Binding an Acid-Rimmed Helical Groove: A Minibinder Against a TerB Family Protein

The target is a TerB family tellurite resistance protein from Myxococcota, and its binding site poses a mixed chemical problem. Greasy side chains from several helices, among them Ile45, Val46, Val49, Leu120, Val124 and Leu127, form a surface that wants to be covered. Around them stand many acids, including Asp41, Asp42, Glu80, Asp117, Asp119, Asp126 and Asp130. A binder must therefore bury oil and answer negative charge at the same time.

Target sequence: MWPAFLRAVGLFDFLRAPSADDNDLVLLRAVRREMGAAPEDDAKIVAAVVGLLGQVAYWDRPYLPEEKAPIRNALAHVDELSPGGIENILRTLHNSISKIAEHEAREYARFLKELADRDLRLYVLDLLLDVAAADQNVSVAEMSLIRRLTEALGLSQAEYNASQARHEAHLASRRV

The starting binder is a 69-residue helical minibinder. Its helix 1 lays Leu6, Leu7, Leu10 and Leu11 on the greasy surface, while arginines on helices 1, 2 and 4 pair with the acids.

Starting binder sequence: MRRQYLLYMLLFGPARGNPYGRRQLQRLFARAARRASDPDWRRFLESAAADPDDAREAWREYVRARRRR

Backbone model:
Amino acid sequence: MWPAFLRAVGLFDFLRAPSADDNDLVLLRAVRREMGAAPEDDAKIVAAVVGLLGQVAYWDRPYLPEEKAPIRNALAHVDELSPGGIENILRTLHNSISKIAEHEAREYARFLKELADRDLRLYVLDLLLDVAAADQNVSVAEMSLIRRLTEALGLSQAEYNASQARHEAHLASRRV
Amino acid sequence: MRRQYLLYMLLFGPARGNPYGRRQLQRLFARAARRASDPDWRRFLESAAADPDDAREAWREYVRARRRR
Repeated sequence: MWPAFLRAVGLFDFLRAPSADDNDLVLLRAVRREMGAAPEDDAKIVAAVVGLLGQVAYWDRPYLPEEKAPIRNALAHVDELSPGGIENILRTLHNSISKIAEHEAREYARFLKELADRDLRLYVLDLLLDVAAADQNVSVAEMSLIRRLTEALGLSQAEYNASQARHEAHLASRRV
Repeated sequence: MRRQYLLYMLLFGPARGNPYGRRQLQRLFARAARRASDPDWRRFLESAAADPDDAREAWREYVRARRRR
């Protein structure tokens, strides 16, 4: 029996999903609304980072209120966002995570592929792996998600393997 | 440059309190600084590489320098 959360991630839909119109992206619309007159590319960057981190953070179970909020910390650096705006974006992410994971994730990876250089996209990969390992138990399914996001970011399997190896060596040194 | 700064700051937030993530971000800044042709942007990147917690003030200096040009 598949947990509802695993079905919500939409593994098969992610591989076959057509691209969405930017106006149909629920997370991007929420970010756009809260950022006011900020440039569209800034809103796309914020939505992409939040959307990718959110998928990994929500992968195995519903978002827990007491856990650290790396996404909240990231949003705190955006001058155009009020504290209320940040909370509205986080609420949209929470309430719509299934749609975001199934129908929007490929577009958010594409935004970063278009708007960030390769070194920065490699750092995003490192960060996704770090978020996935926060509870010290990374599932095979979660690793498969991150591999697919790596491809959508325009990064190679070799780059993923190198990042994974560096991250695993770091985690192993902390366990000693 | 505003877009690159935004990306850096969005990615710094999750790395706060994580020495591994912080070091990877510092390496990113240093590598970008070696490639930068604009002196004001290079100064921003070098300052952020030395201490990512100074990046917000370094950005303000970059913006001020650009306005004077």

The structures and binding effects described here are all computational predictions; nothing was measured in the laboratory. Each round changes the running best, which at first is the starting binder.

Begin with binder Leu6, on helix 1, which rests on the target's Asp42, Ile45, Val46 and Val78. Predict the consequence of L6M for target engagement.

Probably no change in engagement, so the running best keeps Leu6. The modelled Met6 still touches Asp42 and Ile45 but loses Val46 and Val78. One greasy side chain replaces another of similar size, which may be why the loss costs little.

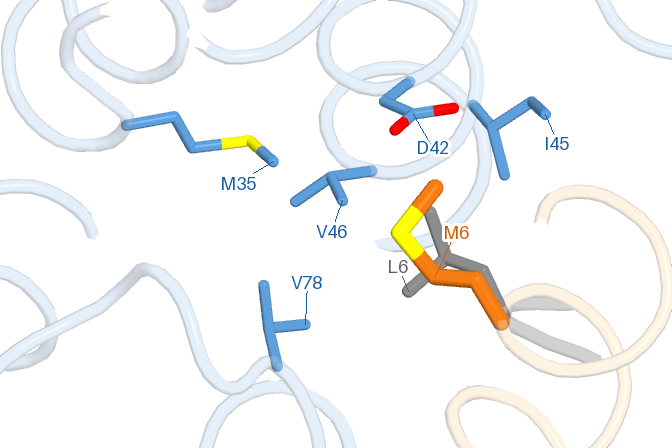
Close-up of L6M near the target's Asp42, Ile45, Val46 and Val78, with the old side chain gray, the new one orange and the target's residues blue. Dashes in these pictures mark polar contacts in a single prediction; a bond that most other predictions lack is treated as absent in the text.

One position further into the groove, binder Leu11 on helix 1 packs against the target's Leu120, Tyr123 and Val124. Is L11S expected to increase the affinity of the binder for the target?

No; a decrease is expected, and the mutation is dropped. In the model Ser11 reaches only Tyr123. Serine is small and polar, so it probably leaves greasy surface uncovered where leucine had filled it.

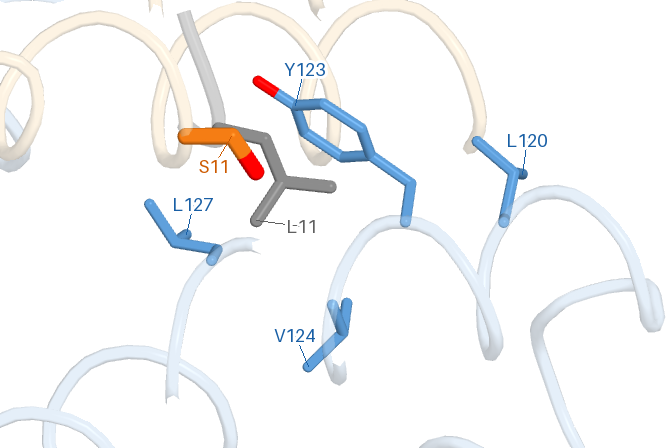
Close-up of L11S beside the target's Leu120, Tyr123, Val124 and Leu127.

Binder Arg3, near the start of helix 1, does two jobs: it forms a salt bridge with the target's Asp41 and lies along Ile45 and Leu115. I'm worried R3W might wreck binding. Should I be?

Yes, binding is predicted to worsen, and by a large margin, so Arg3 stays. The model does not settle on a trustworthy placement for the complex, which leaves no new contacts to read. A likely factor is that tryptophan can offer greasy surface but no positive charge for Asp41.

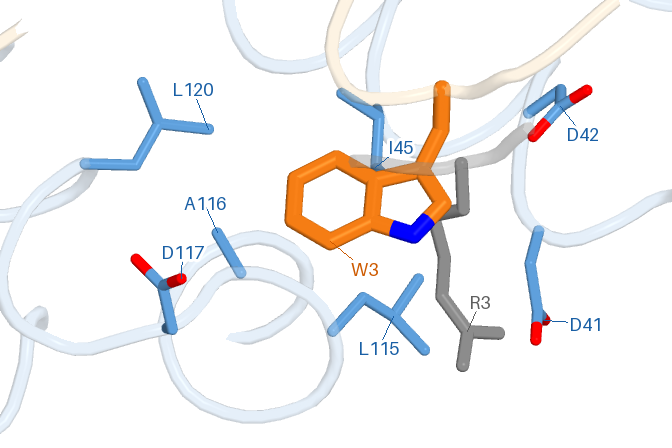
Close-up of R3W near the target's Asp41, Ile45, Leu115 and Leu120.

On helix 2, binder Gln24 sits against the ring of the target's Tyr123. Is it true, as my colleague thinks, that the Q24W variant binds the target more poorly than the running best?

Yes, your colleague is right as far as prediction goes: much poorer binding is expected, and Gln24 is kept. Again the modelled complex is too uncertain to give contacts. Tryptophan is far bulkier than glutamine, so crowding is a reasonable suspicion, though not one the model can confirm.

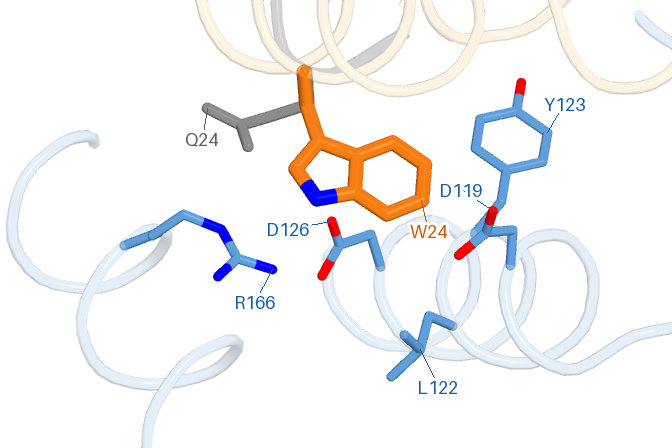
Close-up of Q24W near the target's Asp119, Tyr123, Asp126 and Arg166.

The next round makes two mutations together. Leu11 again covers Leu120, Tyr123 and Val124, while binder Arg35, on helix 2, forms a salt bridge with the target's Asp119. Predict the consequence of L11F with R35G for target engagement.

Probably much weaker engagement, and neither mutation is carried forward. No dependable pose emerges. Glycine has no side chain with which to answer Asp119, which may contribute, but the pair cannot show how much of the damage belongs to Phe11.

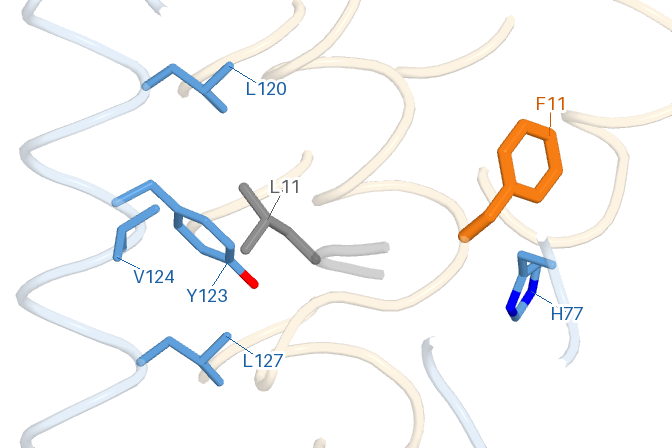
Close-up of L11F, laid onto the earlier design's pose, near the target's Leu120, Tyr123, Val124 and Leu127.

Another pair follows. Arg3 still bridges to Asp41 and packs on Ile45 and Leu115; binder Leu28, on helix 2, covers the target's Asp119 and Leu120. Is the combination of R3Y and L28E expected to increase affinity?

No; a large decrease is expected, and the running best is unchanged. The model gives no reliable placement. Both mutations make the binder less positive, and Glu28 would bring a negative charge towards Asp119, so repulsion is a plausible cause. The two effects remain tangled.

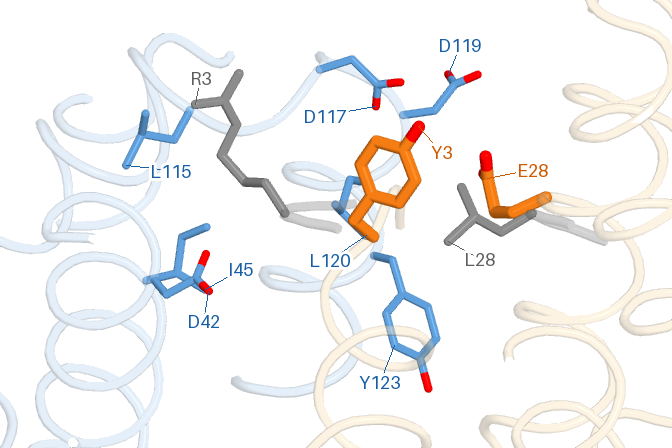
Close-up of R3Y and L28E, laid onto the earlier design's pose, near the target's Asp42, Ile45, Asp119 and Leu120.

Now take a binder residue with no steady contact to the target: Ala32, on helix 2, in the neighbourhood of Asp117 and Asp119. I'm worried A32H might wreck binding. Should I be?

No, it should enhance it, and strongly. His32 joins the running best. In the model it hydrogen-bonds to Asp117 and Asp119 and also packs on Asp119 and Leu120. A polar, aromatic side chain can serve both the acids and the greasy neighbour, which probably explains the gain.

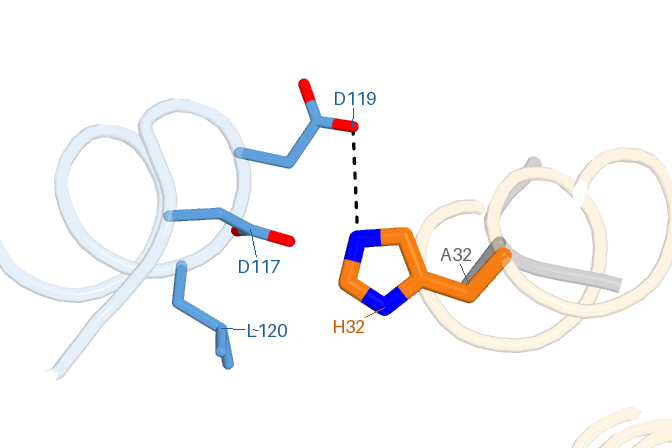
Close-up of A32H with the target's Asp117, Asp119 and Leu120.

Binder Gly21, at the beginning of helix 2, has no side chain, but its backbone hydrogen-bonds to the target's Tyr123. Is it true, as my colleague thinks, that the G21R variant binds more poorly than the running best?

No, it is predicted to bind more strongly, and Arg21 is carried forward. The backbone hydrogen bond survives. The new side chain packs on Tyr123 and Asp126, hydrogen-bonds to the backbone of Asp126 and forms a salt bridge with Asp130. Some contacts vanish elsewhere, including the hydrogen bond from binder Asn18 to Asp130, but the added positive charge beside two acids probably outweighs them.

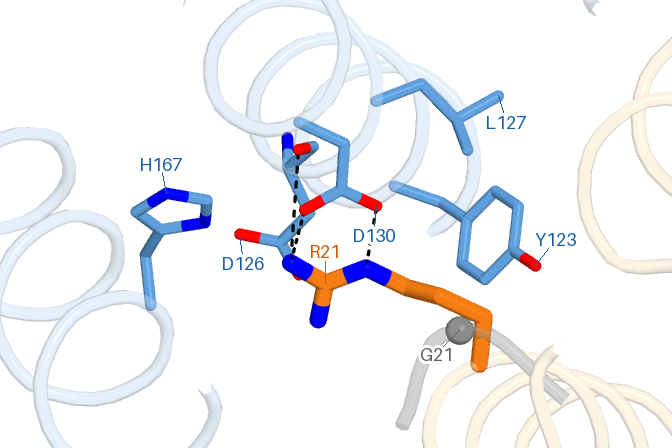
Close-up of G21R near the target's Tyr123, Asp126, Asp130 and His167.

Leu11 returns, once more covering Leu120, Tyr123 and Val124, and this time its partner is binder Gly13 on helix 1, which makes only slight contact with the target's Asn73, Ala74 and His77. Predict the consequence of L11F with G13D for target engagement.

Probably much weaker engagement, so both are discarded. Yet the modelled contacts look generous: Phe11 reaches Val49, Leu112, Tyr123, Val124 and Leu127, and Asp13 hydrogen-bonds to His77 and to the backbone of Ala74. Leu6 does lose Val46 and Val78, but the contacts do not really explain so large a drop, nor say which mutation causes it.

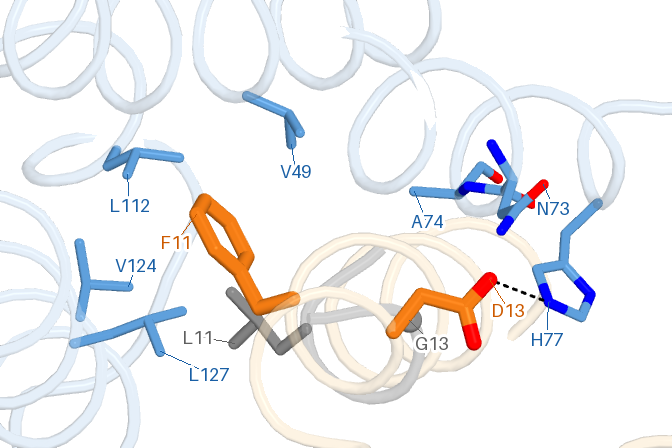
Close-up of L11F and G13D near the target's Val49, Ala74, His77 and Leu127.

At the end of helix 1, binder Pro14 packs on the target's Pro70, Ala74 and Leu127, and its neighbour Ala15 grazes Tyr123. Is the pair P14F and A15V expected to increase the affinity of the binder for the target?

Yes, an increase is expected, and both mutations enter the running best. Phe14 now covers Leu53, Pro70, Ile71, Leu127 and Val131, while Val15 packs on Leu127. More greasy surface meets greasy surface, which likely helps. Phe14 gains the most contacts, but the round does not separate its share from that of Val15.

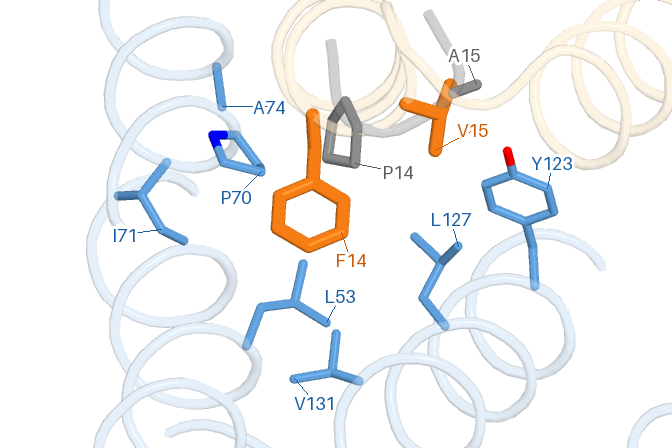
Close-up of P14F and A15V near the target's Leu53, Ile71, Leu127 and Val131.

Binder Leu10, in the middle of helix 1, packs on the target's Ile45, Val46, Val49, Ala74 and Val78. I'm worried L10I might wreck binding. Should I be?

No, it seems to leave binding alone by prediction, and Leu10 remains. Ile10 keeps Val46, Val49 and Val78 while giving up Ile45 and Ala74. The two side chains are equally greasy and equal in size, a probable reason for the tie.

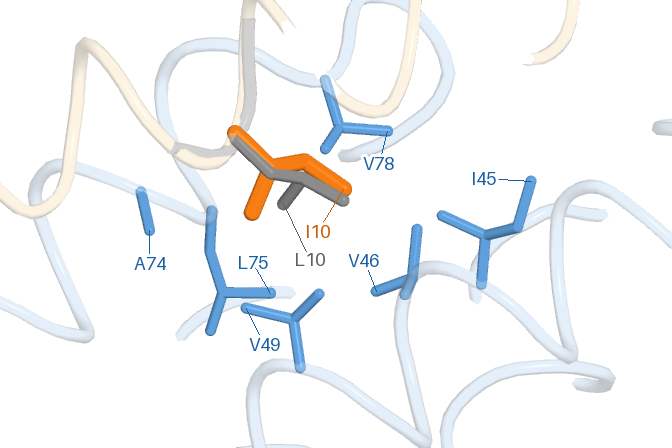
Close-up of L10I near the target's Ile45, Val46, Val49 and Val78.

Two residues change next: binder Met9, on helix 1, which packs on the target's His77, and binder Tyr20, on helix 2, which packs on His170. Is it true, as my colleague thinks, that the variant with M9T and Y20R binds more poorly than the running best?

No, binding is predicted to be comparable, and the running best stays as it was. Thr9 still touches His77, and Arg20 both packs on and hydrogen-bonds to His170. Each original partner keeps a contact, which fits the small effect, although Leu6 loses Val78.

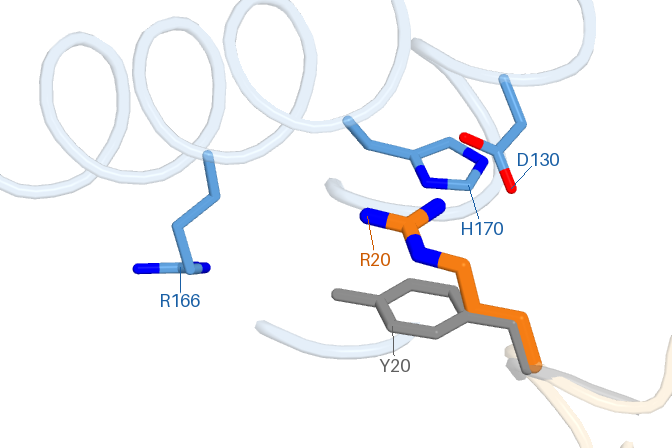
Close-up of Y20R near the target's Asp130, Arg166 and His170.

M9T appears again, now with V63E. Met9 still packs on His77; binder Val63, on helix 4, has no steady contact with the target. Predict the consequence of the pair for target engagement.

Probably no change in engagement, and neither is adopted. Thr9 keeps His77, Glu63 touches nothing on the target, and Leu6 again loses Val78. A residue outside the interface has little direct influence on it, a sensible reading of Glu63's silence.

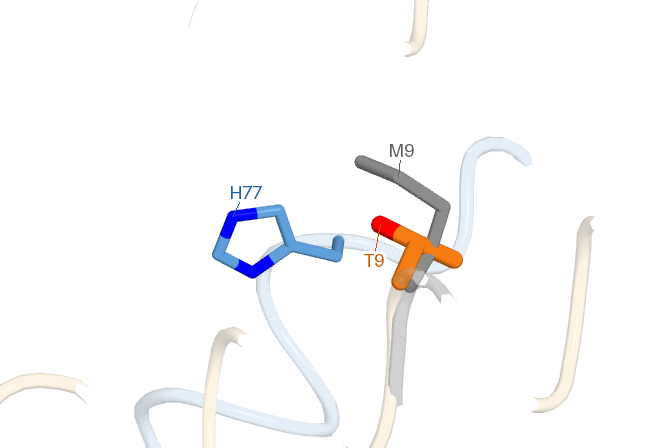
Close-up of M9T, from the pair with V63E, beside the target's His77.

What of M9T by itself, with Met9 again resting on His77? Is it expected to increase affinity?

No; no change is expected, and Met9 stays. Thr9 holds on to His77, while Leu6 loses Val78 as before. The edge of the site around His77 apparently does not demand a long greasy side chain.

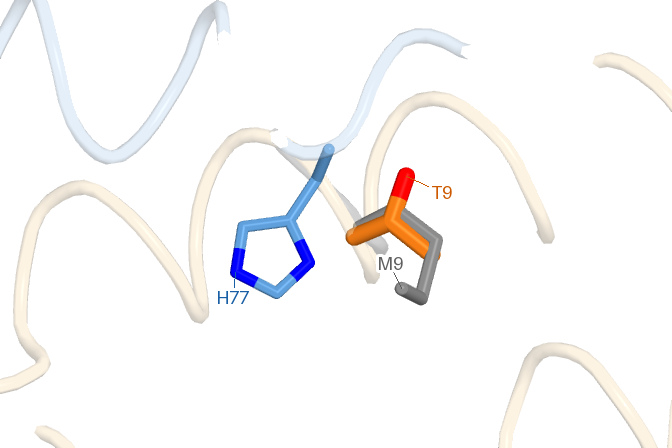
Close-up of the single mutation M9T beside the target's His77.

Helix 2 now changes at two places: binder Leu25, which packs on Tyr123, and His32, which in the running best hydrogen-bonds to Asp119. I'm worried L25Q with H32R might wreck binding. Should I be?

Yes, binding is predicted to worsen greatly, and both are rejected. Gln25 packs on and hydrogen-bonds to Tyr123, and Arg32 forms a salt bridge with Asp117, but the contact with Asp119 is gone. Phe14 also loses Leu127 and Val131. That weaker greasy packing may matter, though the pair hides which mutation is responsible.

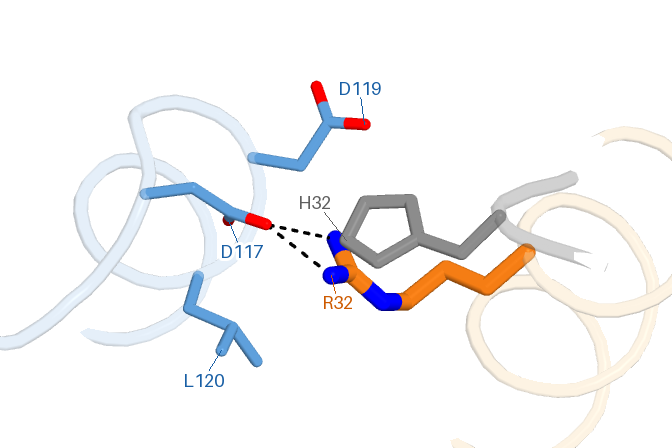
Close-up of H32R near the target's Asp117, Asp119 and Leu120.

Lastly, Y20R stands alone, replacing the tyrosine that packs on His170. Is it true, as my colleague thinks, that this variant binds more poorly than the running best?

No, binding is predicted to be comparable, and Tyr20 is retained. Arg20 packs on His170 and hydrogen-bonds to it, so one contact seems to stand in for the other.

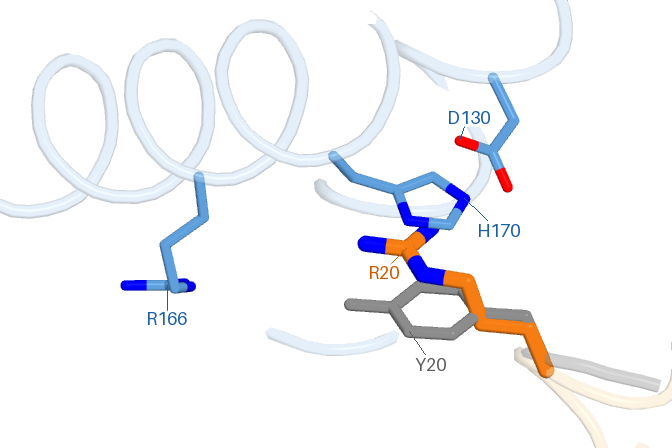
Close-up of the single mutation Y20R near the target's Asp130, Arg166 and His170.

The overall best is therefore the binder carrying A32H, G21R, P14F and A15V, predicted to be far better than the starting design.

Final binder sequence: MRRQYLLYMLLFGFVRGNPYRRRQLQRLFARHARRASDPDWRRFLESAAADPDDAREAWREYVRARRRR

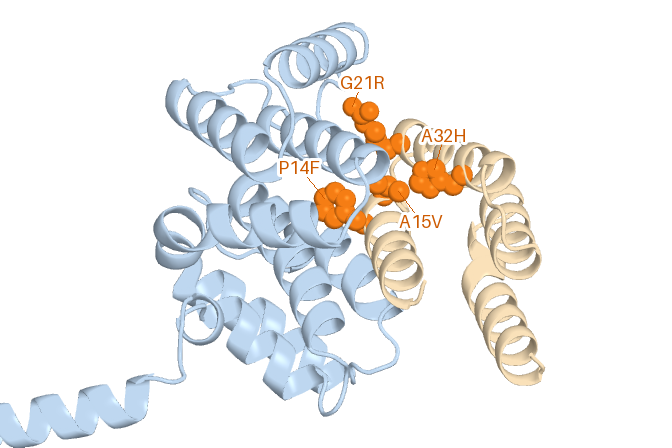
The whole final complex, with the target pale blue, the binder pale orange and the side chains that differ from the start shown as orange spheres.

What, then, does this target want from a binder? The predictions favor a greasy face on helix 1. Position 11 should stay leucine: serine alone weakens binding, and phenylalanine fails in both pairs that contain it, though never tested alone. Positions 6 and 10 accept another greasy side chain of similar size. Positions 14 and 15 do well as phenylalanine and valine together, over Leu53, Ile71, Leu127 and Val131.

Around that face, the acids call for positive or hydrogen-bonding partners. Arginine at position 3 suits Asp41, and neither tryptophan nor, in a pair, tyrosine replaces it well. Arginine at 21 answers Asp126 and Asp130, and histidine at 32 answers Asp119. Swapping that histidine for arginine fares badly, but only alongside L25Q, so the blame is unsettled. Positions 9 and 20 are forgiving, provided that His77 and His170 keep a neighbour.

The predictions advise against tryptophan at 24, and against small polar side chains in the greasy centre. They also urge caution about removing arginines or adding acids near the target's aspartates, since the rounds that do so at positions 3, 28 and 35 end poorly, even if paired mutations blur the cause. Finally, more contacts do not guarantee a better design, as L11F with G13D shows.